Sequential substitutions in a three-helix minibinder against a HicB family antitoxin

The target is a type II toxin-antitoxin system HicB family antitoxin from unclassified Planctomycetaceae.

Target sequence: MTNLSAKNGSEEFKPLPQAAAESPVFSLNVHVCRTGEGVEAQAANLPGFSCCAADERTALQKLLAAVKNHVAGCLARGEVIEWIDPPKEPEDGMQHRVIPFHL

Starting binder sequence: SEEEELFERYYSAATDYYYYLNEEKDEEEIALARKRFVEALKLLVPYYKKVVELIEKSPNKEKYKYNKYMLKEAIEHFEKEIKELQ

A model of the two together, with the target as the first chain:
Amino acid sequence: MTNLSAKNGSEEFKPLPQAAAESPVFSLNVHVCRTGEGVEAQAANLPGFSCCAADERTALQKLLAAVKNHVAGCLARGEVIEWIDPPKEPEDGMQHRVIPFHL
Amino acid sequence: SEEEELFERYYSAATDYYYYLNEEKDEEEIALARKRFVEALKLLVPYYKKVVELIEKSPNKEKYKYNKYMLKEAIEHFEKEIKELQ
């Protein structure tokens, strides 16, 4: 209990089960590929999320922001998050990324 | 927070490494980026393993069984990356 709040300067470093429940960690699987003018990023374990950007970092940032918003909304409304398991397989020319995140 | 620092370190190192690899930077630059990526993973993996252990000991473990599953899959993926890139 005492390690819940911040006894040694980082409650975020001590992910208790209740802390994990209040700020759960997720893992997004992403497929990336170069396009003619940039990078396309598609979520492989959550349907309906993709984006394009000039470079991979920007594409991943945009995709992650959209996914975090969706996941947070599902949790707030008590809705099931439709994770795809196993994640989609990458198509030819796509590279795979695993992006941890928490809300 | 330390969680945010771990995520930022991992995210930055991963995107730098893949950028350098995809842009065919010289081998010394790629090697440095690869090393930073492996170092970030070596910090992140123990964090995930600790979270998994805490979920397993929780009276609410059934509520978080899918988060535990996702973390275990991510750990496996990251350990493969460490082995391959180290």
């Amino acid at each position: 209990m005492t390690n819940l709040s911040a006894k040694n300067g980082s409650e975020e470093f001590k992910p208790l089960p209740q802390a994990a429940a209040e700020s759960p960690v997720f893992s997004l699987n992403v497929h990336v590929c170069r396009t003619g003018e940039g990078v396309e990023a598609q979520a492989a374990n959550l349907p309906g999320f993709s984006c394009c950007a000039a470079d991979e970092r920007t594409a991943l940032q945009k995709l992650l922001a959209a996914v975090k918003n969706h996941v947070a909304g599902c949790l707030a409304r008590g809705e099931v998050i439709e994770w795809i398991d196993p994640p989609k397989e990458p198509e030819d020319g796509m590279q795979h990324r695993v992006i941890p995140f928490h809300l | 927070s330390e969680e945010e620092e771990l995520f930022e370190r991992y995210y930055s190192a991963a995107t730098d490494y893949y950028y350098y690899l995809n842009e065919e930077k010289d081998e010394e630059e790629i090697a440095l980026a690869r090393k930073r990526f492996v170092e970030a993973l070596k910090l992140l993996v123990p964090y995930y393993k600790k979270v998994v252990e805490l979920i397993e000991k929780s009276p609410n473990k059934e509520k978080y069984k899918y988060n535990k599953y996702m973390l275990k899959e991510a750990i496996e993926h990251f350990e493969k990356e460490i082995k391959e890139l180290q």

All structures here are computed models, and every effect on binding is a prediction drawn from them, not a measurement.

Trial 1. The substitutions are E3F/Y11W, both in binder helix 1, and the reference is the starting design. E3 only grazes target H102, while Y11 lies against target R57, L60 and Q61 and its side chain hydrogen-bonds to the backbone of R57 and Q61. If E3F/Y11W is tested, it should come out level with the reference, which is a prediction; the reference stays as it is. In the model, F3 rests on F101 and H102, and W11 covers L60, Q61 and I99 but makes neither hydrogen bond. Added aromatic contact may offset the lost polar contacts.

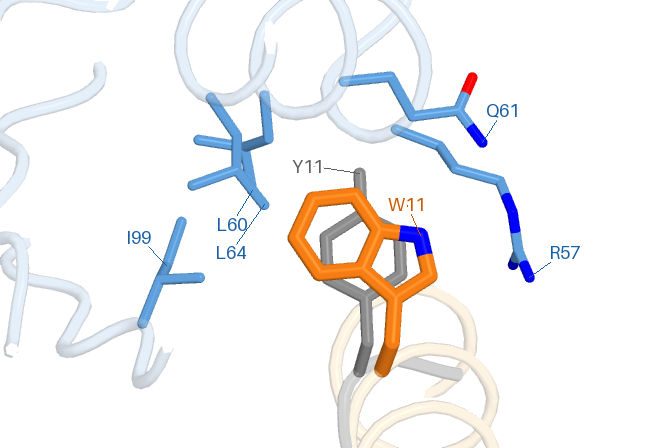
Close-up of Y11W near target residues R57, L60, Q61, L64 and I99, with the old side chain gray, the new one orange and the target blue. The close-ups each come from a single predicted structure, whose polar contacts are dashed; a bond that most other predictions lack is treated as absent in the text.

Trial 2. Y64F/N67T changes two positions in helix 3. Y64 has slight contact with target A21, and the N67 side chain hydrogen-bonds to the backbone of target V25. Predicted affinity of the binder for the target following Y64F/N67T, with the starting design still as reference, is maintained, and the substitutions are not carried forward. F64 has no lasting contact with the target, and T67 stays near V25 without the hydrogen bond. The model therefore suggests that this one polar contact is not essential.

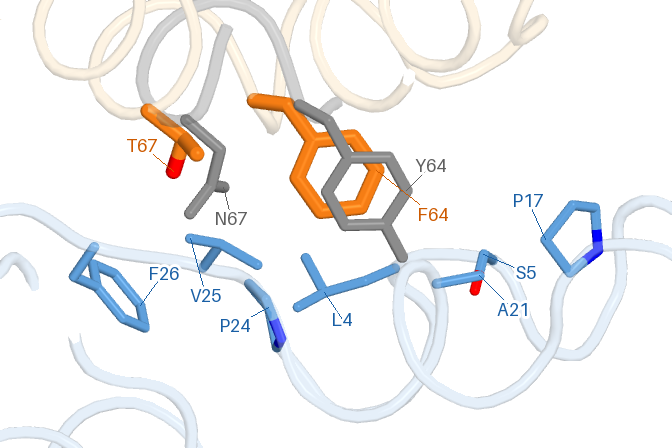
Close-up of Y64F/N67T near target residues L4, S5, P17, A21, P24, V25 and F26.

Trial 3. Y18F/N22L falls on helix 1. Y18 lies against target R97, and N22 sits at the edge of target E56, Q95 and R97. If this binder is edited by Y18F/N22L, it is predicted to bind the target less strongly, so the reference is kept. F18 still covers R97 and also meets E56, whereas L22 moves away to the fringe of R34. Leucine cannot hydrogen-bond through its side chain, which may suit this polar, charged patch poorly, though the two substitutions are not separated.

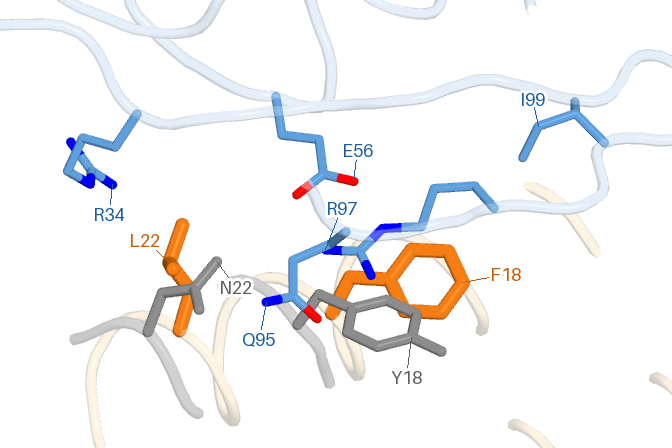
Close-up of Y18F/N22L near target residues R34, E56, Q95, R97 and I99.

Trial 4. Y48D in helix 2 is paired with F78M in helix 3. Y48 is in contact with target V25 and P100, and F78 with target V98 and P100. Variant Y48D/F78M, scored against the target: a large predicted loss in affinity. The reference does not change. The model gives no dependable placement for either new side chain, so their contacts cannot be read. A likely contributor is the negative charge of aspartate, which is poorly matched to apolar V25 and P100.

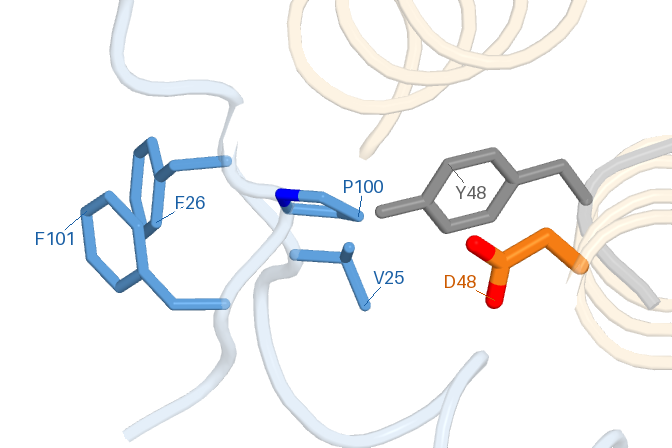
Close-up of Y48D near target residues V25, F26, P100 and F101.

Trial 5. E3Y/Y64F joins a helix 1 change to a helix 3 change. In the reference, E3 grazes target H102 and Y64 grazes target A21. The E3Y/Y64F variant shows unchanged predicted binding, and the reference stands. The binder shifts in the model: Y3 now lies on H102, and F64 meets target F13. Both new contacts are aromatic, yet they bring no predicted gain, and the contacts do not say why.

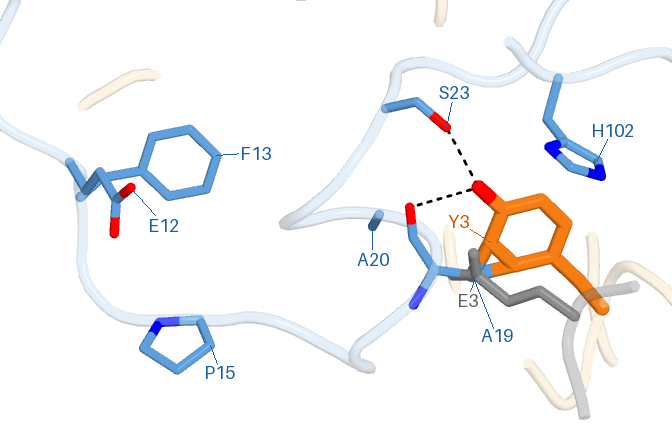
Close-up of E3Y near target residues E12, F13, P15, A19, A20, S23 and H102.

Trial 6. Y69F/F78Y moves a hydroxyl group from one helix 3 position to another. Y69 contacts and hydrogen-bonds to target D85, while F78 sits against target V98 and P100. If Y69F/F78Y is tested, it should come out far behind the reference, according to the prediction, and it is not adopted. F69 is left with marginal contact to D85. Y78 gains a hydrogen bond from its side chain to the backbone of V98 but no longer reaches P100. These changes look small beside the size of the loss, so the contacts do not fully explain it.

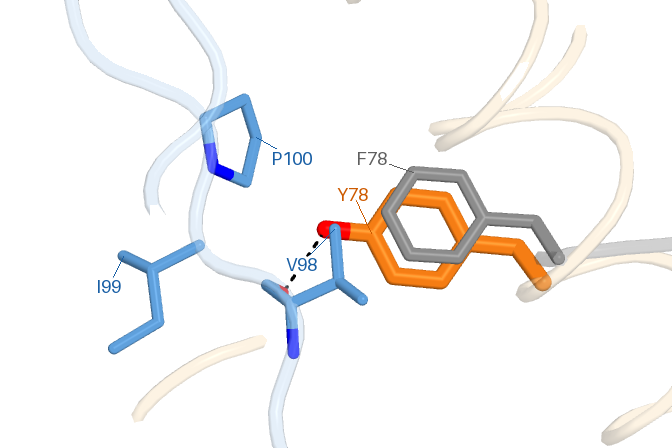
Close-up of F78Y near target residues V98, I99 and P100.

Trial 7. F7M/Y11N alters two helix 1 positions. F7 covers target V25, P100, F101 and H102; Y11 lies on R57, L60 and Q61 and hydrogen-bonds to the backbone of R57 and Q61. Predicted affinity of the binder for the target following F7M/Y11N, with the same reference, is maintained, and the reference is retained. M7 keeps all four of the contacts of F7, as might be expected of another apolar side chain. N11 has only slight contact with I99, and nearby hydrogen bonds from S12 and T15 to R57 disappear.

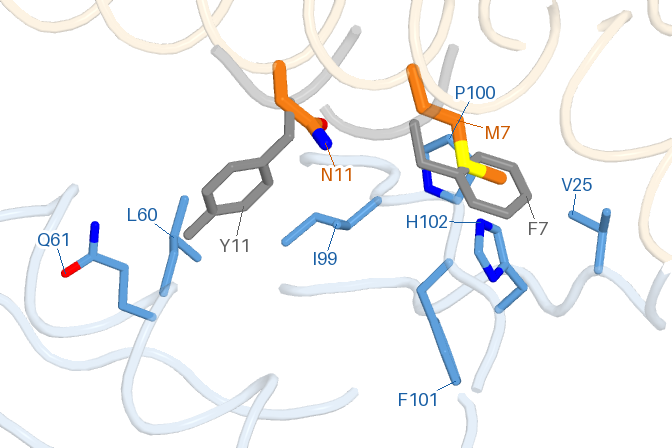
Close-up of F7M/Y11N near target residues V25, L60, Q61, I99, P100, F101 and H102.

Trial 8. D16E/Y18E places two glutamates on helix 1. D16 forms a salt bridge with target R57, and Y18 lies against target R97. If this binder is edited by D16E/Y18E, it is predicted to bind the target far less strongly, and the reference is unchanged. Neither glutamate is placed dependably in the model. D16E preserves the negative charge, and E18 could in principle attract R97, so charge alone does not account for the result.

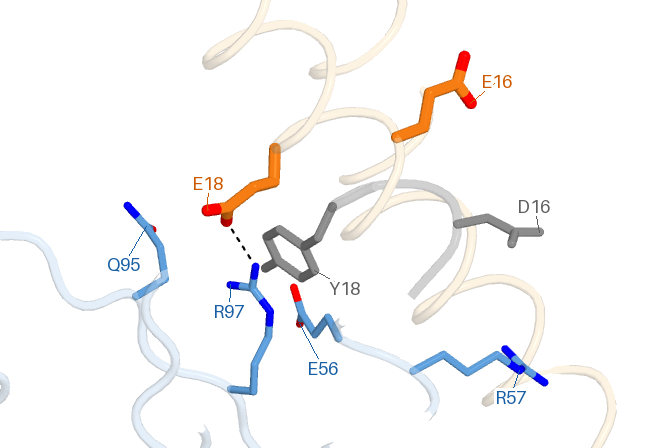
Close-up of D16E/Y18E near target residues E56, R57, Q95 and R97.

Trial 9. E3D/T15K also falls on helix 1. E3 has little contact with target H102, while T15 touches and hydrogen-bonds to target R57. Variant E3D/T15K, scored against the target: a large predicted loss in affinity. It is set aside. The model does not settle on a position for either new side chain. The likeliest reason is that K15 brings a positive charge towards the positive charge of R57.

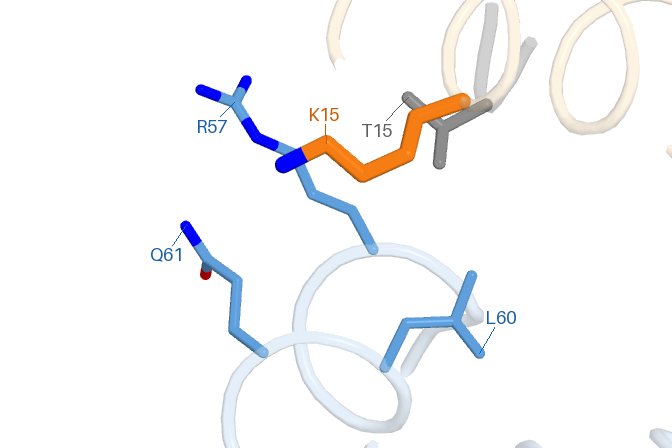
Close-up of T15K near target residues R57, L60 and Q61.

Trial 10. Y47A in helix 2 is combined with L71F in helix 3. Y47 is at the margin of target V25, and L71 sits directly against the same valine. The Y47A/L71F variant shows much poorer predicted binding, and the reference remains in place. Neither new side chain has a reliable modelled position. Phenylalanine is larger than leucine and may not fit beside V25, but the part played by Y47A cannot be separated.

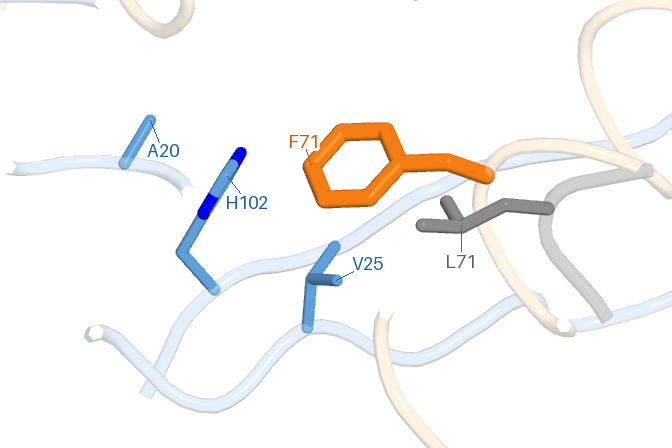
Close-up of L71F near target residues A20, V25 and H102.

Trial 11. E3K/Y47W revisits two peripheral positions. E3 is barely in contact with target H102, and Y47 is similarly marginal to target V25. If E3K/Y47W is tested, it should come out level with the reference, as predicted, and it is not carried forward. K3 lies on H102 and hydrogen-bonds to both the side chain and the backbone of target S23; W47 makes firmer contact with V25. New contacts at the rim may simply add little.

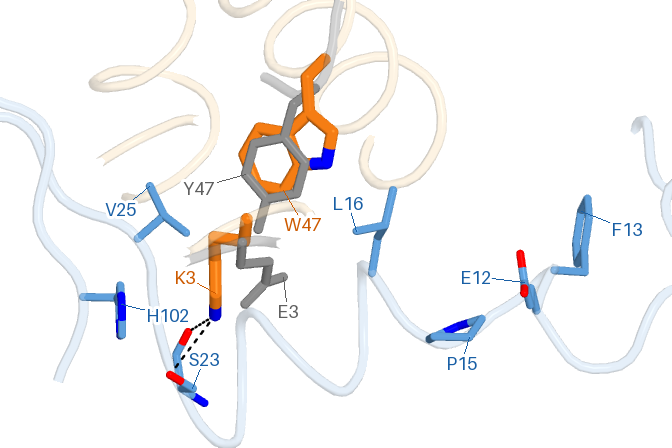
Close-up of E3K/Y47W near target residues E12, F13, P15, L16, S23, V25 and H102.

Trial 12. F7H in helix 1 is paired with Y66L in helix 3. F7 covers target V25, P100, F101 and H102, and Y66 lies against target W83. Predicted affinity of the binder for the target following F7H/Y66L, with the starting design as reference, increases. This variant becomes the new reference. H7 contacts P100 and its side chain hydrogen-bonds to the backbone there; L66 stays on W83. The binder shifts, bringing Y64 and N67 onto target P24 while Y10 leaves P100. The polar contact made by H7 may help, but the gain belongs to the pair.

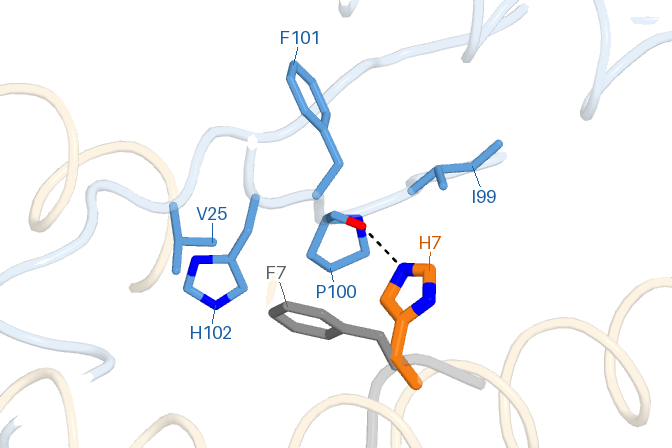
Close-up of F7H near target residues V25, I99, P100, F101 and H102.

Trial 13. E23L in helix 1 and A74E in helix 3 are tried on the new reference. E23 forms a salt bridge with target R34, and the small A74 sits near target S27 and V98. If this binder is edited by E23L/A74E, it is predicted to bind the target far less strongly, so the reference holds. The model places neither new side chain dependably. Leucine cannot replace the charge pairing with R34, a likely contributor to the loss.

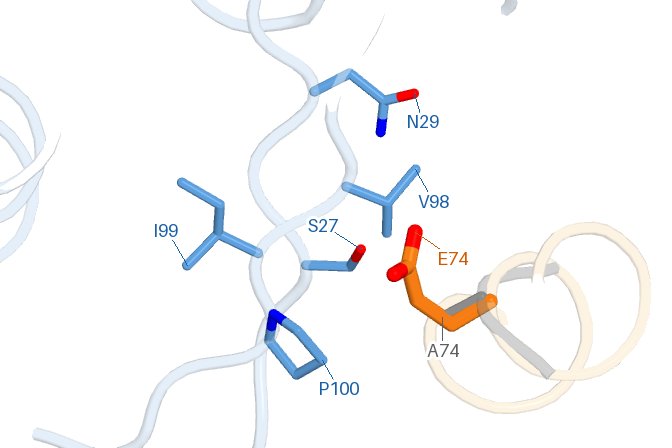
Close-up of A74E, laid onto the pose of the earlier design, near target residues S27, N29, V98, I99 and P100.

Trial 14. H7F/Y18F returns position 7 to phenylalanine and removes the hydroxyl of Y18, both in helix 1. H7 touches target P100 and hydrogen-bonds to its backbone; Y18 lies on target R97. Variant H7F/Y18F, scored against the target: a large predicted loss in affinity. The reference is not replaced. F7 contacts P100 and H102, and F18 contacts E56 and R97. With so much contact retained, the model does not explain the size of the loss.

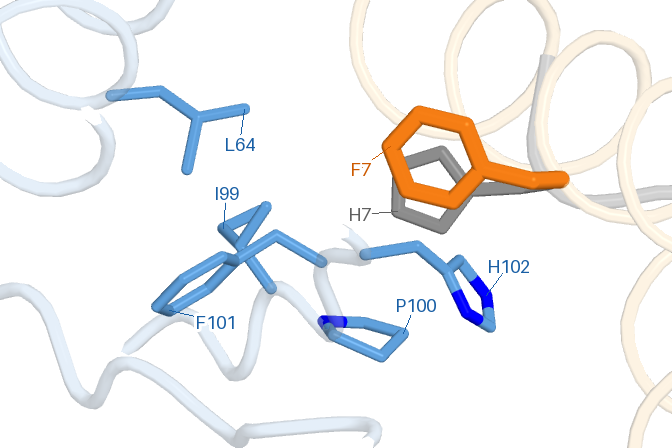
Close-up of H7F near target residues L64, I99, P100, F101 and H102.

Trial 15. A14M in helix 1 is combined with K50L in helix 2. A14 has no lasting contact with the target, while K50 rests on target P17. The A14M/K50L variant shows better predicted binding and becomes the reference. M14 reaches target L60, whereas L50 has no lasting contact. Elsewhere, Y10 regains P100 and H77 meets H96, but H7 loses its hydrogen bond to P100. The added apolar contact between M14 and L60 is a plausible source of the gain, though K50L is not tested apart.

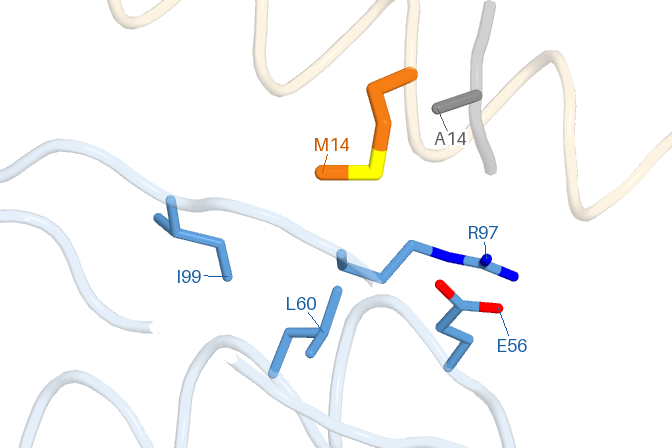
Close-up of A14M near target residues E56, L60, R97 and I99.

Trial 16. N22K in helix 1 is joined to V51N in helix 2. The backbone of N22 hydrogen-bonds to target R34, and V51 is close to target P17, A20 and A21. If N22K/V51N is tested, it should come out behind the reference, again a prediction, and it is not kept. K22 lies against R34, N51 moves onto L16, and Y11 loses its hydrogen bonds to the backbone of R57 and Q61. Like charges on K22 and R34 probably count against the variant.

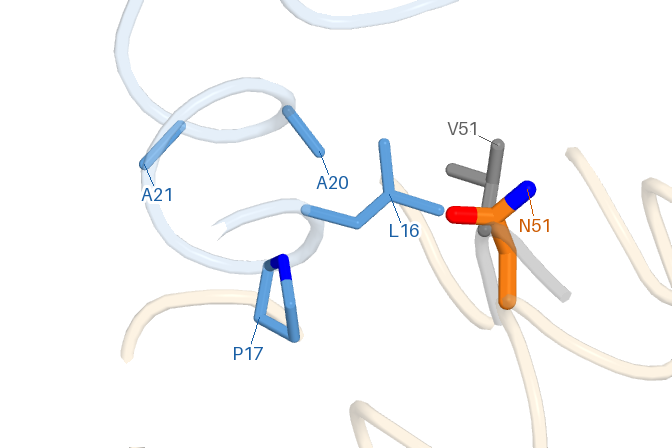
Close-up of V51N near target residues L16, P17, A20 and A21.

Trial 17. H7F/Y11F in helix 1 is combined with L66Y in helix 3. H7 touches only target P100; Y11 contacts R57, L60 and Q61, with hydrogen bonds to the backbone of R57 and Q61; L66 is at the edge of W83. Predicted affinity of the binder for the target following H7F/Y11F/L66Y, with the trial 15 variant as reference, increases, and the variant is carried forward. F7 spans V25, P100, F101 and H102, F11 adds I99 while giving up the hydrogen bonds, and Y66 covers W83 and D85. Wider aromatic contact is the likely reason, shared among three substitutions.

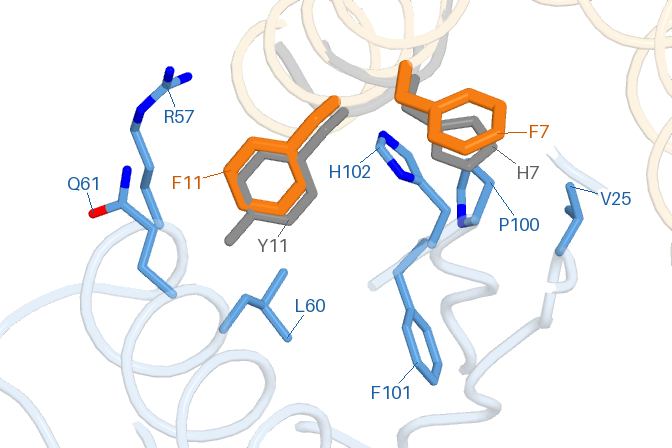
Close-up of Y11F/H7F, with the old binder laid onto the new pose, near target residues V25, R57, L60, Q61, P100, F101 and H102.

The trial 17 variant is the best design overall, with a large predicted advantage over the start. It differs from the starting design by Y11F/A14M/K50L; positions 7 and 66 are back to their original residues.

Final binder sequence: SEEEELFERYFSAMTDYYYYLNEEKDEEEIALARKRFVEALKLLVPYYKLVVELIEKSPNKEKYKYNKYMLKEAIEHFEKEIKELQ

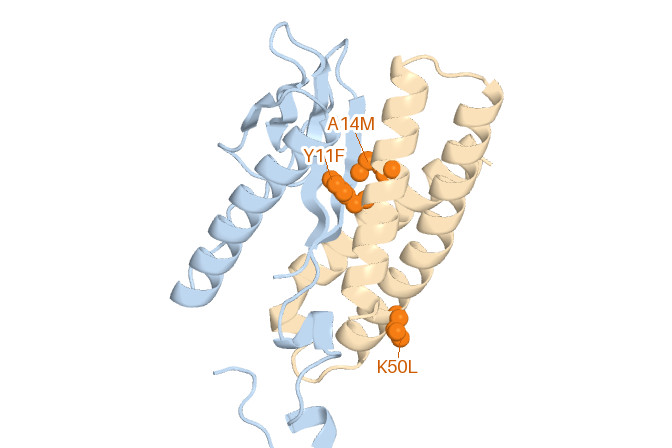
The whole final complex, with the target pale blue, the binder pale orange and the side chains that differ from the start shown as orange spheres.

For this target, the predictions favor a broad apolar and aromatic surface against V25, P100, F101 and H102. In the final model, binder F7, Y10, L44, Y48 and L71 share this work. Position 7 tolerates methionine and histidine in some combinations, so its best residue depends on its surroundings. Y48D and L71F each appear in variants with large predicted losses, which argues for caution with a charge at 48 or a bulkier ring at 71.

Position 11 favors an apolar aromatic residue over L60 and I99. Its hydrogen bonds seem dispensable, since tryptophan and asparagine hold level and phenylalanine is part of a gain. Methionine at 14 is also favored, although its modelled contact moves from L60 to R97 in the final design.

Around target R34, R57 and R97, the predictions favor keeping T15, D16, Y18, N22 and E23. Added positive charge at 15 or 22 is best avoided, as is loss of the negative charge at 23. Every variant altering Y18 is predicted to do worse, but always with a second substitution and without a clear cause in the contacts.

On helix 3, an aromatic residue at 66 suits W83, though leucine also features in a gain. F78 is best left alone, as both variants changing it lose heavily, each alongside another edit. Positions 3, 47, 64 and 67 appear more permissive, and rim contacts there bring no clear predicted benefit. One feature of the final model remains unfavorable: binder E73 lies close to target D85, where like charges repel.